Designing a Minibinder Against a Chloroflexota Cupin Domain

The target was a cupin domain-containing protein from Chloroflexota, possibly a single domain of it. The binder was a helical protein of 94 residues. All structures and effects described here came from computation, not experiment.

Target sequence: MTLRIIRADEGETVRRTGQPIFEGEVHGHALTGNDSQHIGASLVHFSPGGRTRMHRHTSEQFLFVVSGIGQVGDHDGASTISTGDAVVLPPNTDHWHGAGDTHSPMTHLTVMRTDSETTVL

Starting binder sequence: MKKYEILIEFIEVLLKFLKNSDKGYSIFKKTYIIQLELLKDYIKKNSENLSDEGLQIMADFLYTVYKNAMGEDAEKILSKEDFDVIAEFLKKFN

Backbone model:
């Protein structure tokens, strides 16, 4: 098996605004695409006010904040996250994340299993 | 000049620098460019409706980009007028 380098300038940032899971202005950039059997990874760019709706995944979700100030929340409230922070979301746990009401943009890496199934609430 | 207009001008200077710097590609450079475009659009859409607190948070983010990204090649890329924009931003928000 030959390793695959996915260069920073490969692929396109695609506007995701209006998809059921998102509120506000959101863009995505798939990193792994078809290059990985088991790991789905992408960058997600949130404008201020942008966020996911409450949702859950059948797998763990890992987030890493690349730049900016955002929020991660559940039914009980929200916590601020910023550049360099990581979040582990257990399987089947209702949550949301994004820039939220921080007045800052926020970009995070997201990693999940490719076979994860998402339920938007 | 209104605070949100100063932010837009500063964003444009940062974009000009980042798009023309020969530092090559990096995750931070590409991320900053996308974030700056998104923030510029957000400010333009909300203009007079942005609170002073919101504007300061945006300014703090922009200052972080400026501090982390602006390099010694700035004088090759930016005009005197661009440096005047930087100076006005720093005076108004810091």
């Amino acid at each position: 098996m030959t390793l695959r380098i996915i260069r920073a300038d490969e692929g396109e940032t695609v506007r995701r605004t209006g998809q059921p899971i998102f509120e506000g202005e959101v863009h995505g950039h798939a990193l792994t695409g078809n290059d990985s059997q088991h790991i789905g990874a992408s960058l997600v760019h949130f404008s201020p006010g942008g966020r996911t709706r409450m949702h859950r995944h059948t797998s763990e979700q890992f987030l890493f904040v690349v730049s900016g100030i955002g929020q991660v929340g559940d039914h009980d409230g929200a916590s601020t996250i910023s550049t360099g922070d990581a979040v582990v979301l257990p399987p089947n746990t209702d949550h949301w994340h994004g820039a939220g009401d921080t007045h800052s943009p926020m970009t995070h890496l997201t990693v999940m299993r490719t076979d994860s199934e998402t339920t938007v609430l | 000049m209104k605070k949100y207009e100063i932010l837009i001008e500063f964003i444009e200077v940062l974009l000009k620098f980042l798009k023309n710097s020969d530092k090559g590609y990096s995750i931070f450079k590409k991320t900053y460019i996308i974030q700056l475009e998104l923030l510029k659009d957000y400010i333009k859409k909300n203009s007079e409706n942005l609170s002073d607190e919101g504007l300061q948070i945006m300014a703090d983010f922009l200052y972080t980009v400026y501090k982390n990204a602006m390099g010694e090649d700035a004088e090759k890329i930016l005009s005197k007028e661009d440096f005047d924009v930087i100076a006005e931003f720093l005076k108004k928000f810091n």

The site spanned target strands bearing H27, H29, L43, H45, V66, S67 and T107, and loops including A8–T13, S47–P48, G68 and T102–P105. The binder faced it with helix 2 (positions 27–42 at the interface), the preceding loop (25 and 26) and helix 3 (54–61). Each round applied its swaps together to the best design so far.

Round 1. The swaps were Y25→A, I34→L and Q35→V. Y25 had rested on target A8, and I34 on target T13 and H45. Q35 had hydrogen-bonded to target S67, including its backbone, and T107, while lying against P105. The variant was predicted to bind far less strongly than the starting design. L34 kept its partners, but A25 lost steady contact and V35 only grazed the target. Valine cannot form glutamine's side-chain hydrogen bonds, which probably contributed.

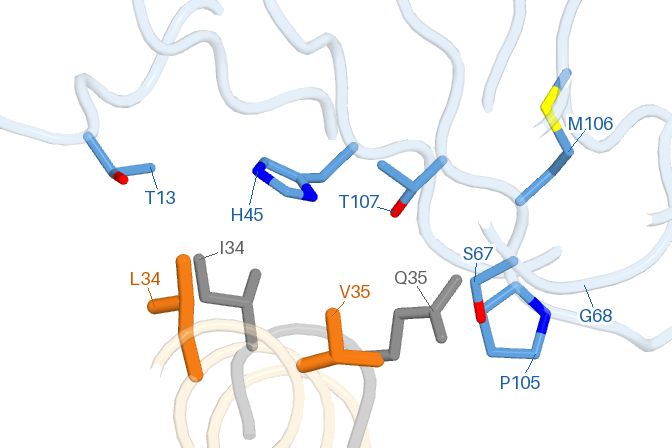
Q35→V and I34→L near target T13, H45, S67 and T107, with old side chains gray, new ones orange and target residues blue. Dashes in these pictures mark polar contacts in a single prediction; the text goes by what most predictions agree on, which may be fewer bonds.

Round 2. I27→S, T31→S and L39→N changed residues that had brushed target L43, lain against T107 and covered P105, respectively. As a result, much predicted affinity was lost. No reliable binding arrangement emerged. Each swap removed nonpolar surface, suggesting that helix 2 needed some of that bulk.

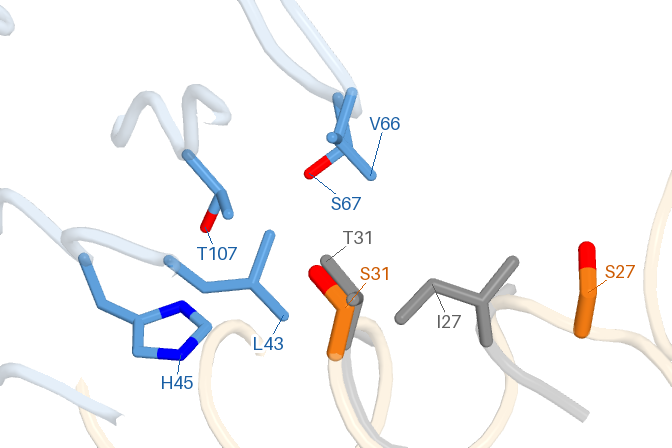
T31→S and I27→S near target L43, V66 and T107.

Round 3. The swaps were I27→V, Y32→M and L38→F. I27 and Y32 had lightly touched target L43 and S67, while L38 sat on target H45 and S47. Introduced into this binder, they were a large setback for predicted binding. V27 met target A8, M32 had no lasting contact, and F38 spread across target E25–H27 and H45–S47. Binder I57 left target H103, so the larger ring may have disturbed the fit elsewhere.

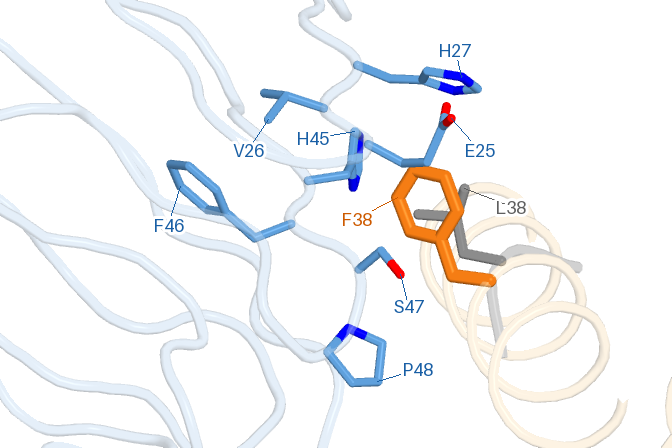
L38→F near target E25, H27, H45 and S47.

Round 4. Q35→V was combined with Y42→F and I57→G. Q35 had bonded to target S67 and T107, Y42 had lain on P48, and I57 on H103. Modelled binding was far weaker than for the best design so far. The binder shifted: F42 reached target H103, G57 barely met the surface, and binder I34 and L38 left target H45, which V35 now touched. Losing both hydrogen bonds and bulk plausibly let it slide.

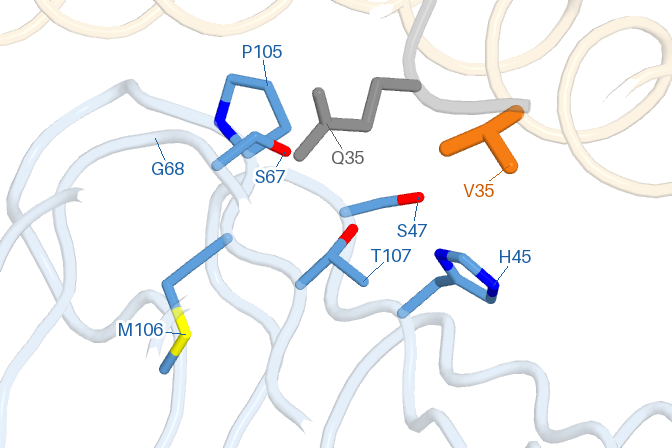
Q35→V near target H45, S67, P105 and T107.

Round 5. Q35→Y and M58→L replaced the bonding partner of target S67 and T107 and a residue resting on target H103. Expected affinity fell sharply. The complex could not be modelled with confidence. Tyrosine can hydrogen-bond, but its rigid ring probably could not put a polar group where glutamine's amide had been.

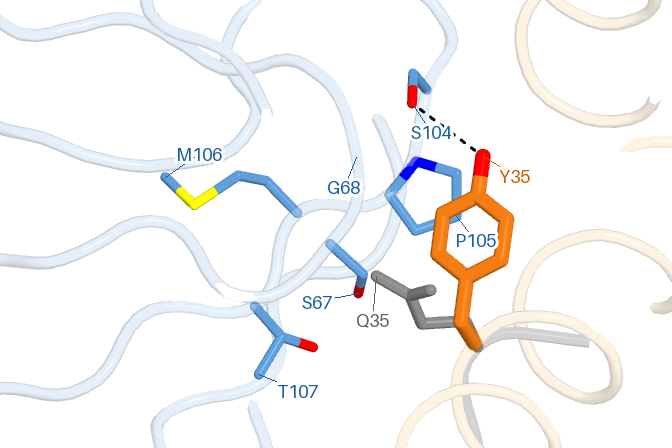
Q35→Y near target S67, P105 and T107.

Round 6. Y32→F and L39→P altered a glancing contact with target S67 and a closer one with P105. The pair was a major setback for computed binding. No dependable placement was found. Proline lacks a backbone amide hydrogen and may have distorted helix 2.

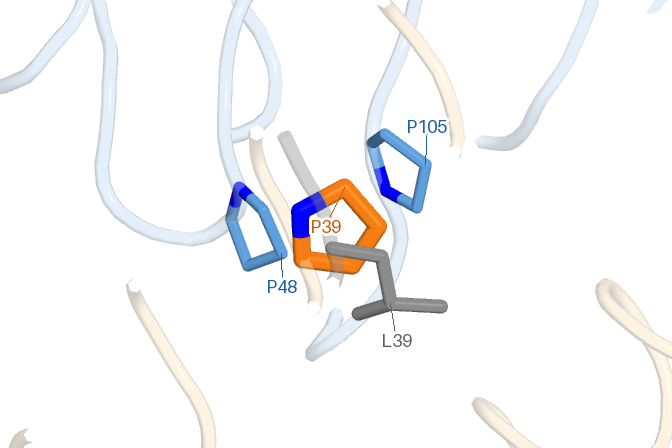
L39→P near target P48 and P105.

Round 7. The swaps were F28→L, I34→V and L38→I. F28 had skimmed target V66, while I34 and L38 shared target H45 and touched T13 and S47, respectively. The variant was predicted to bind about as strongly as the best design so far and was not kept. All three positions retained their partners, suggesting some freedom among compact aliphatic side chains.

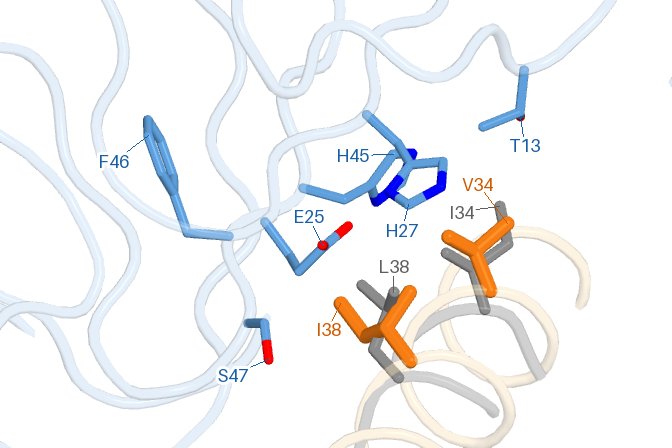
L38→I and I34→V near target T13, H45 and S47.

Round 8. G54→H and I57→S both faced target H103, which G54 had grazed and I57 had lain against. Predicted affinity was lost. H54 contacted and hydrogen-bonded to that histidine, while S57 only brushed target T102 and H103. The new bond may not have repaid the loss of isoleucine's nonpolar surface.

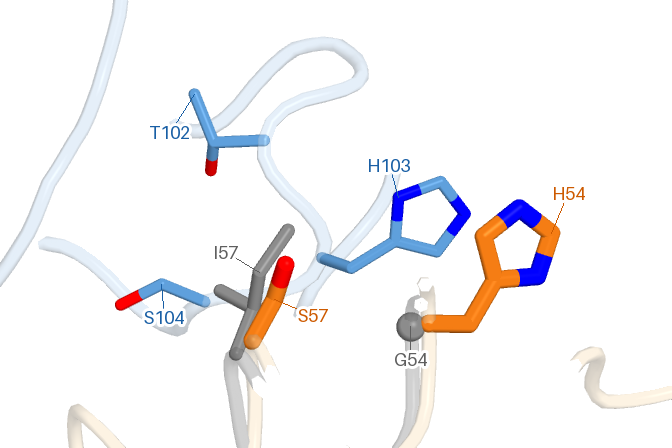
I57→S and G54→H near target T102, H103 and S104.

Round 9. Y25→L and F28→Y changed the residue on target A8 and the one skimming target V66. Together they were roughly neutral for modelled binding and were not adopted. L25 moved to target D9, and Y28 settled against V66. These peripheral positions apparently did not demand their original side chains.

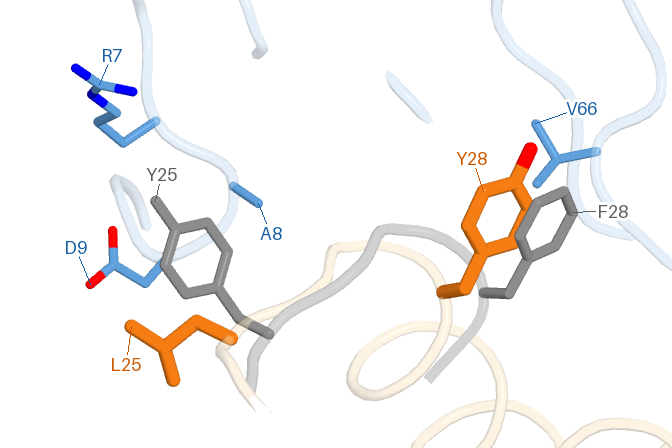
Y25→L and F28→Y near target A8, D9 and V66.

Round 10. The swaps were F28→L, Y42→H and G54→A. F28 and G54 had faint contacts with target V66 and H103, and Y42 lay on target P48. The variant was predicted to bind more strongly and became the best design so far, with all three swaps carried forward. L28 had no steady partner, H42 stayed on target P48, and A54 fitted against H103. Alanine adds a methyl group and favors helices more than glycine does, which may have helped, though no swap was tested alone.

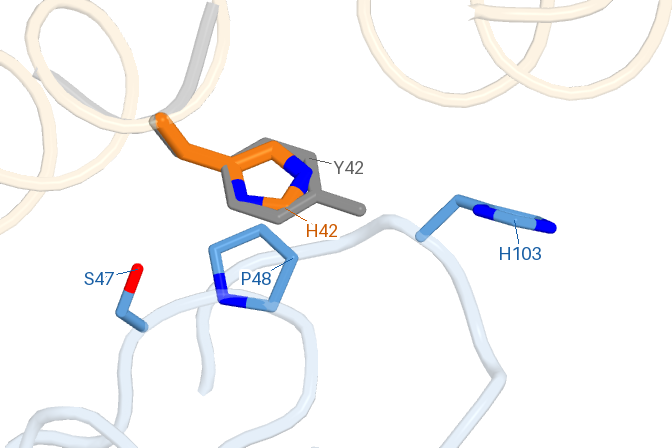
Y42→H near target S47, P48 and H103.

Round 11. S26→I, Q35→M and L39→K came next. S26 had grazed target A8, Q35 had bonded to S67 and T107, and L39 now lay on both P48 and P105. A large share of the expected affinity was lost. The binder had no convincing position. Methionine resembles glutamine in size but lacks its amide, and lysine brought charge toward nonpolar proline rings, so either could have been costly.

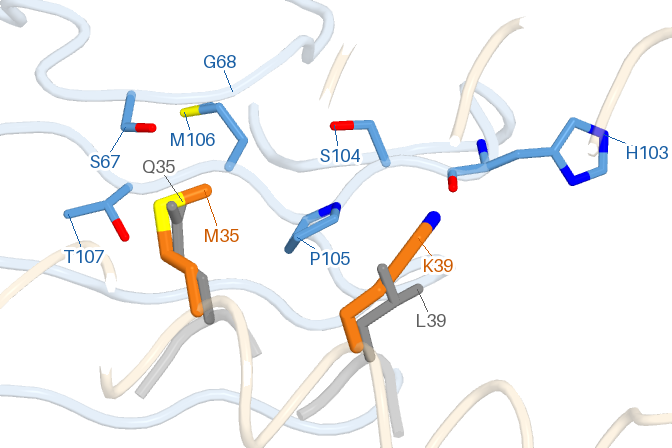
Q35→M and L39→K near target S67, P105 and T107.

Round 12. A54→Y and I57→Y replaced residues resting on target H103. The pair was a severe setback for predicted binding. Both tyrosines still met that histidine, but binder L39 lost target P48. Crowding was possible, although the contacts did not explain so large a drop.

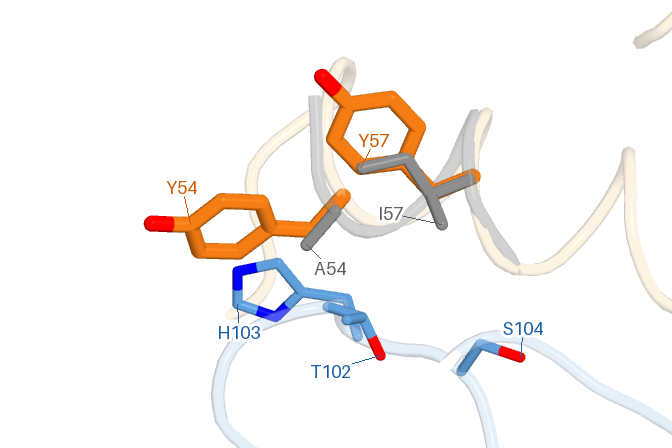
I57→Y and A54→Y near target T102, H103 and S104.

Round 13. The swaps were I34→F, Q35→A and L38→M. I34 and L38 had flanked target H45, and Q35 had bonded to target S67 and T107. Computed binding was much weaker than for the best design so far. No trustworthy complex resulted. Alanine could not supply those bonds, and the other swaps may have spoiled the fit around target H45.

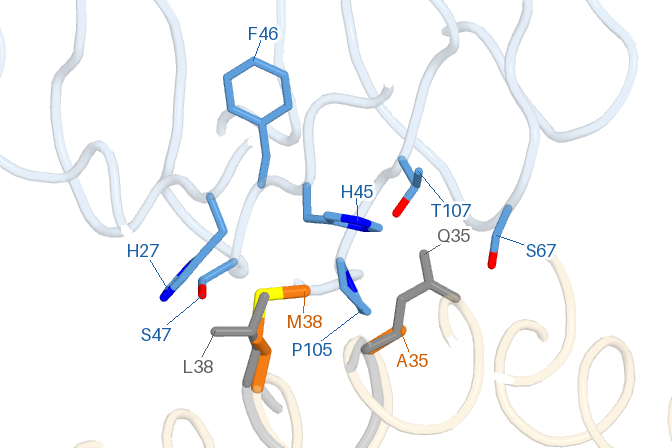
L38→M and Q35→A near target H45, S47, S67 and T107.

Round 14. I27→V, K30→F and F61→L were made together. By now I27 lay on target A8 and L43, K30 hydrogen-bonded to the backbone of target A8, and F61 covered target G68 and P105. Predicted affinity dropped steeply. V27 lost steady contact, F30 touched target A8 and D9 without bonding, and L61 kept only P105. Each swap gave something up, so the cost may have been shared.

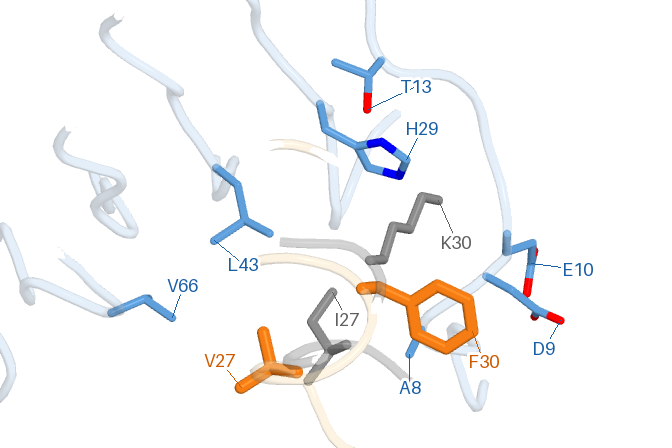
K30→F and I27→V near target A8, D9 and L43.

Round 15. Q35→R and M58→F changed the partner of target S67 and T107 and a neighbor of target H103. They were a large setback for modelled binding. The binder's placement was uncertain. Arginine is longer than glutamine and its side chain donates hydrogen bonds without accepting them, so it probably could not reproduce the amide's interactions.

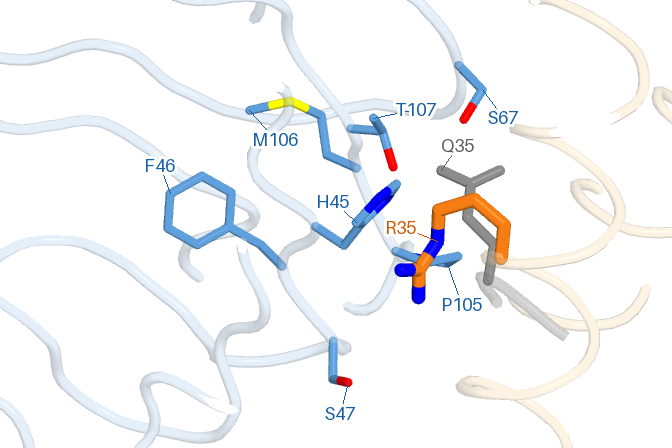
Q35→R near target H45, S67, P105 and T107.

Round 16. The swaps were K30→R and A69→S. K30 had bonded to the backbone of target A8, while A69, in helix 3, had no steady target contact. The variant was predicted to bind more strongly and became the best design so far, keeping both swaps. R30 hydrogen-bonded to target T13 and the backbone of A8, E10 and G11, and leaned on H29. S69 still had no partner. A guanidinium group can engage several backbone carbonyls at once, a plausible explanation, although the swaps were not separated.

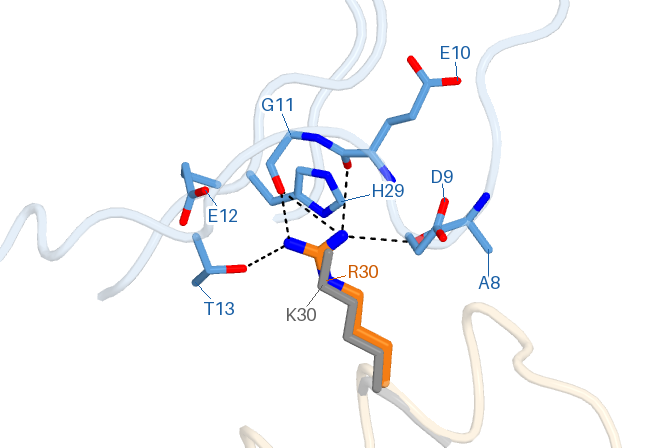
K30→R near target A8, E10, G11, T13 and H29.

Round 17. R30→P and F61→L replaced the arginine bonded to the target's A8–T13 loop and the ring over target G68 and P105. Much of the computed affinity was lost. P30 touched only target A8, L61 only P105, and binder I27 left target A8 and L43. Proline could not donate arginine's hydrogen bonds and may also have disturbed the helix.

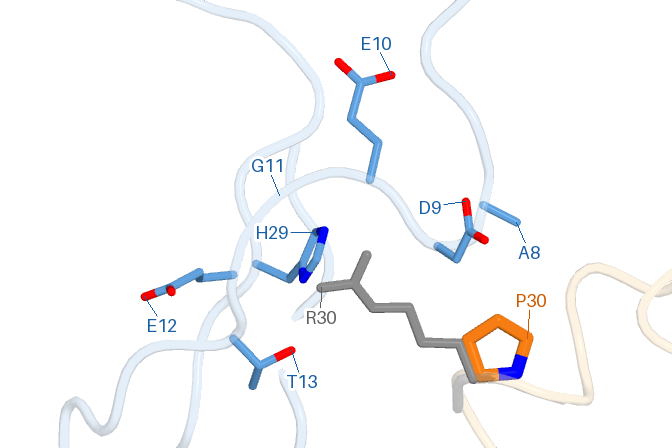
R30→P near target A8, E10, G11 and T13.

Round 18. I27→L and L38→W changed residues lying on target A8 and L43 and on target H45 and S47, respectively. The pair was a major setback for predicted binding. L27 added target H29, and W38 spread to H27, F46 and E25, hydrogen-bonding to the last. However, binder R30 lost its bonds to target E10 and T13. As in round 3, a large ring at 38 may have gained local contacts at the expense of distant ones.

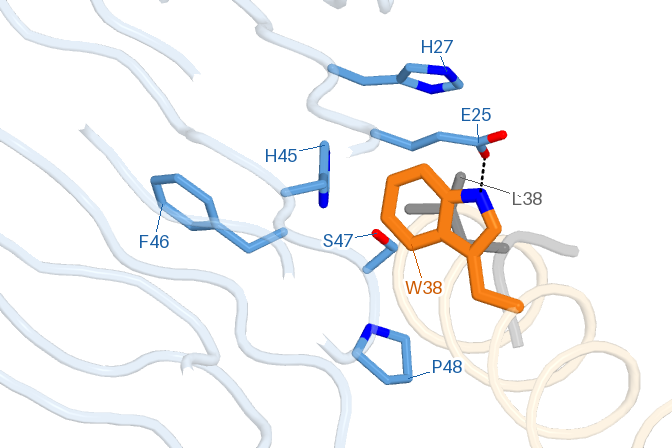
L38→W near target E25, H27, H45 and S47.

The best design overall was that of round 16, carrying F28→L, K30→R, Y42→H, G54→A and A69→S. It was predicted to bind more strongly than the starting design, and its interface was modelled with confidence.

Final binder sequence: MKKYEILIEFIEVLLKFLKNSDKGYSILKRTYIIQLELLKDHIKKNSENLSDEALQIMADFLYTVYKNSMGEDAEKILSKEDFDVIAEFLKKFN

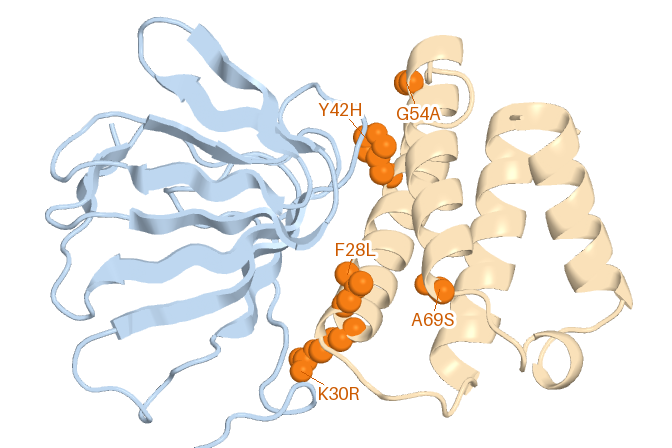
The final complex, with the target pale blue, the binder pale orange and side chains that differ from the start as orange spheres.

Because swaps always came in groups, the preferences of single positions remained inferences. The predictions favored polar anchors at binder positions 35 and 30. Glutamine at 35 bonded to target S67 and T107, and every variant replacing it fared far worse. Arginine at 30 suited the backbone of the target's A8–T13 loop.

Around these anchors, the predictions favored compact side chains: isoleucine at 27 against target A8 and L43, threonine at 31 on T107, isoleucine or valine at 34 and leucine or isoleucine at 38 around H45, and leucine at 39 on P48 and P105. Histidine at 42 lay on target P48, while binder A54, I57 and M58 surrounded target H103 and binder F61 covered target G68 and P105. Positions 25 and 28 allowed some variety.

The predictions disfavored variants with large rings at 38, paired tyrosines at 54 and 57, proline in helix 2, polar residues at 39, or smaller side chains at 57 and 61. Extra contacts at one position did not ensure stronger predicted binding when the rest of the interface gave way.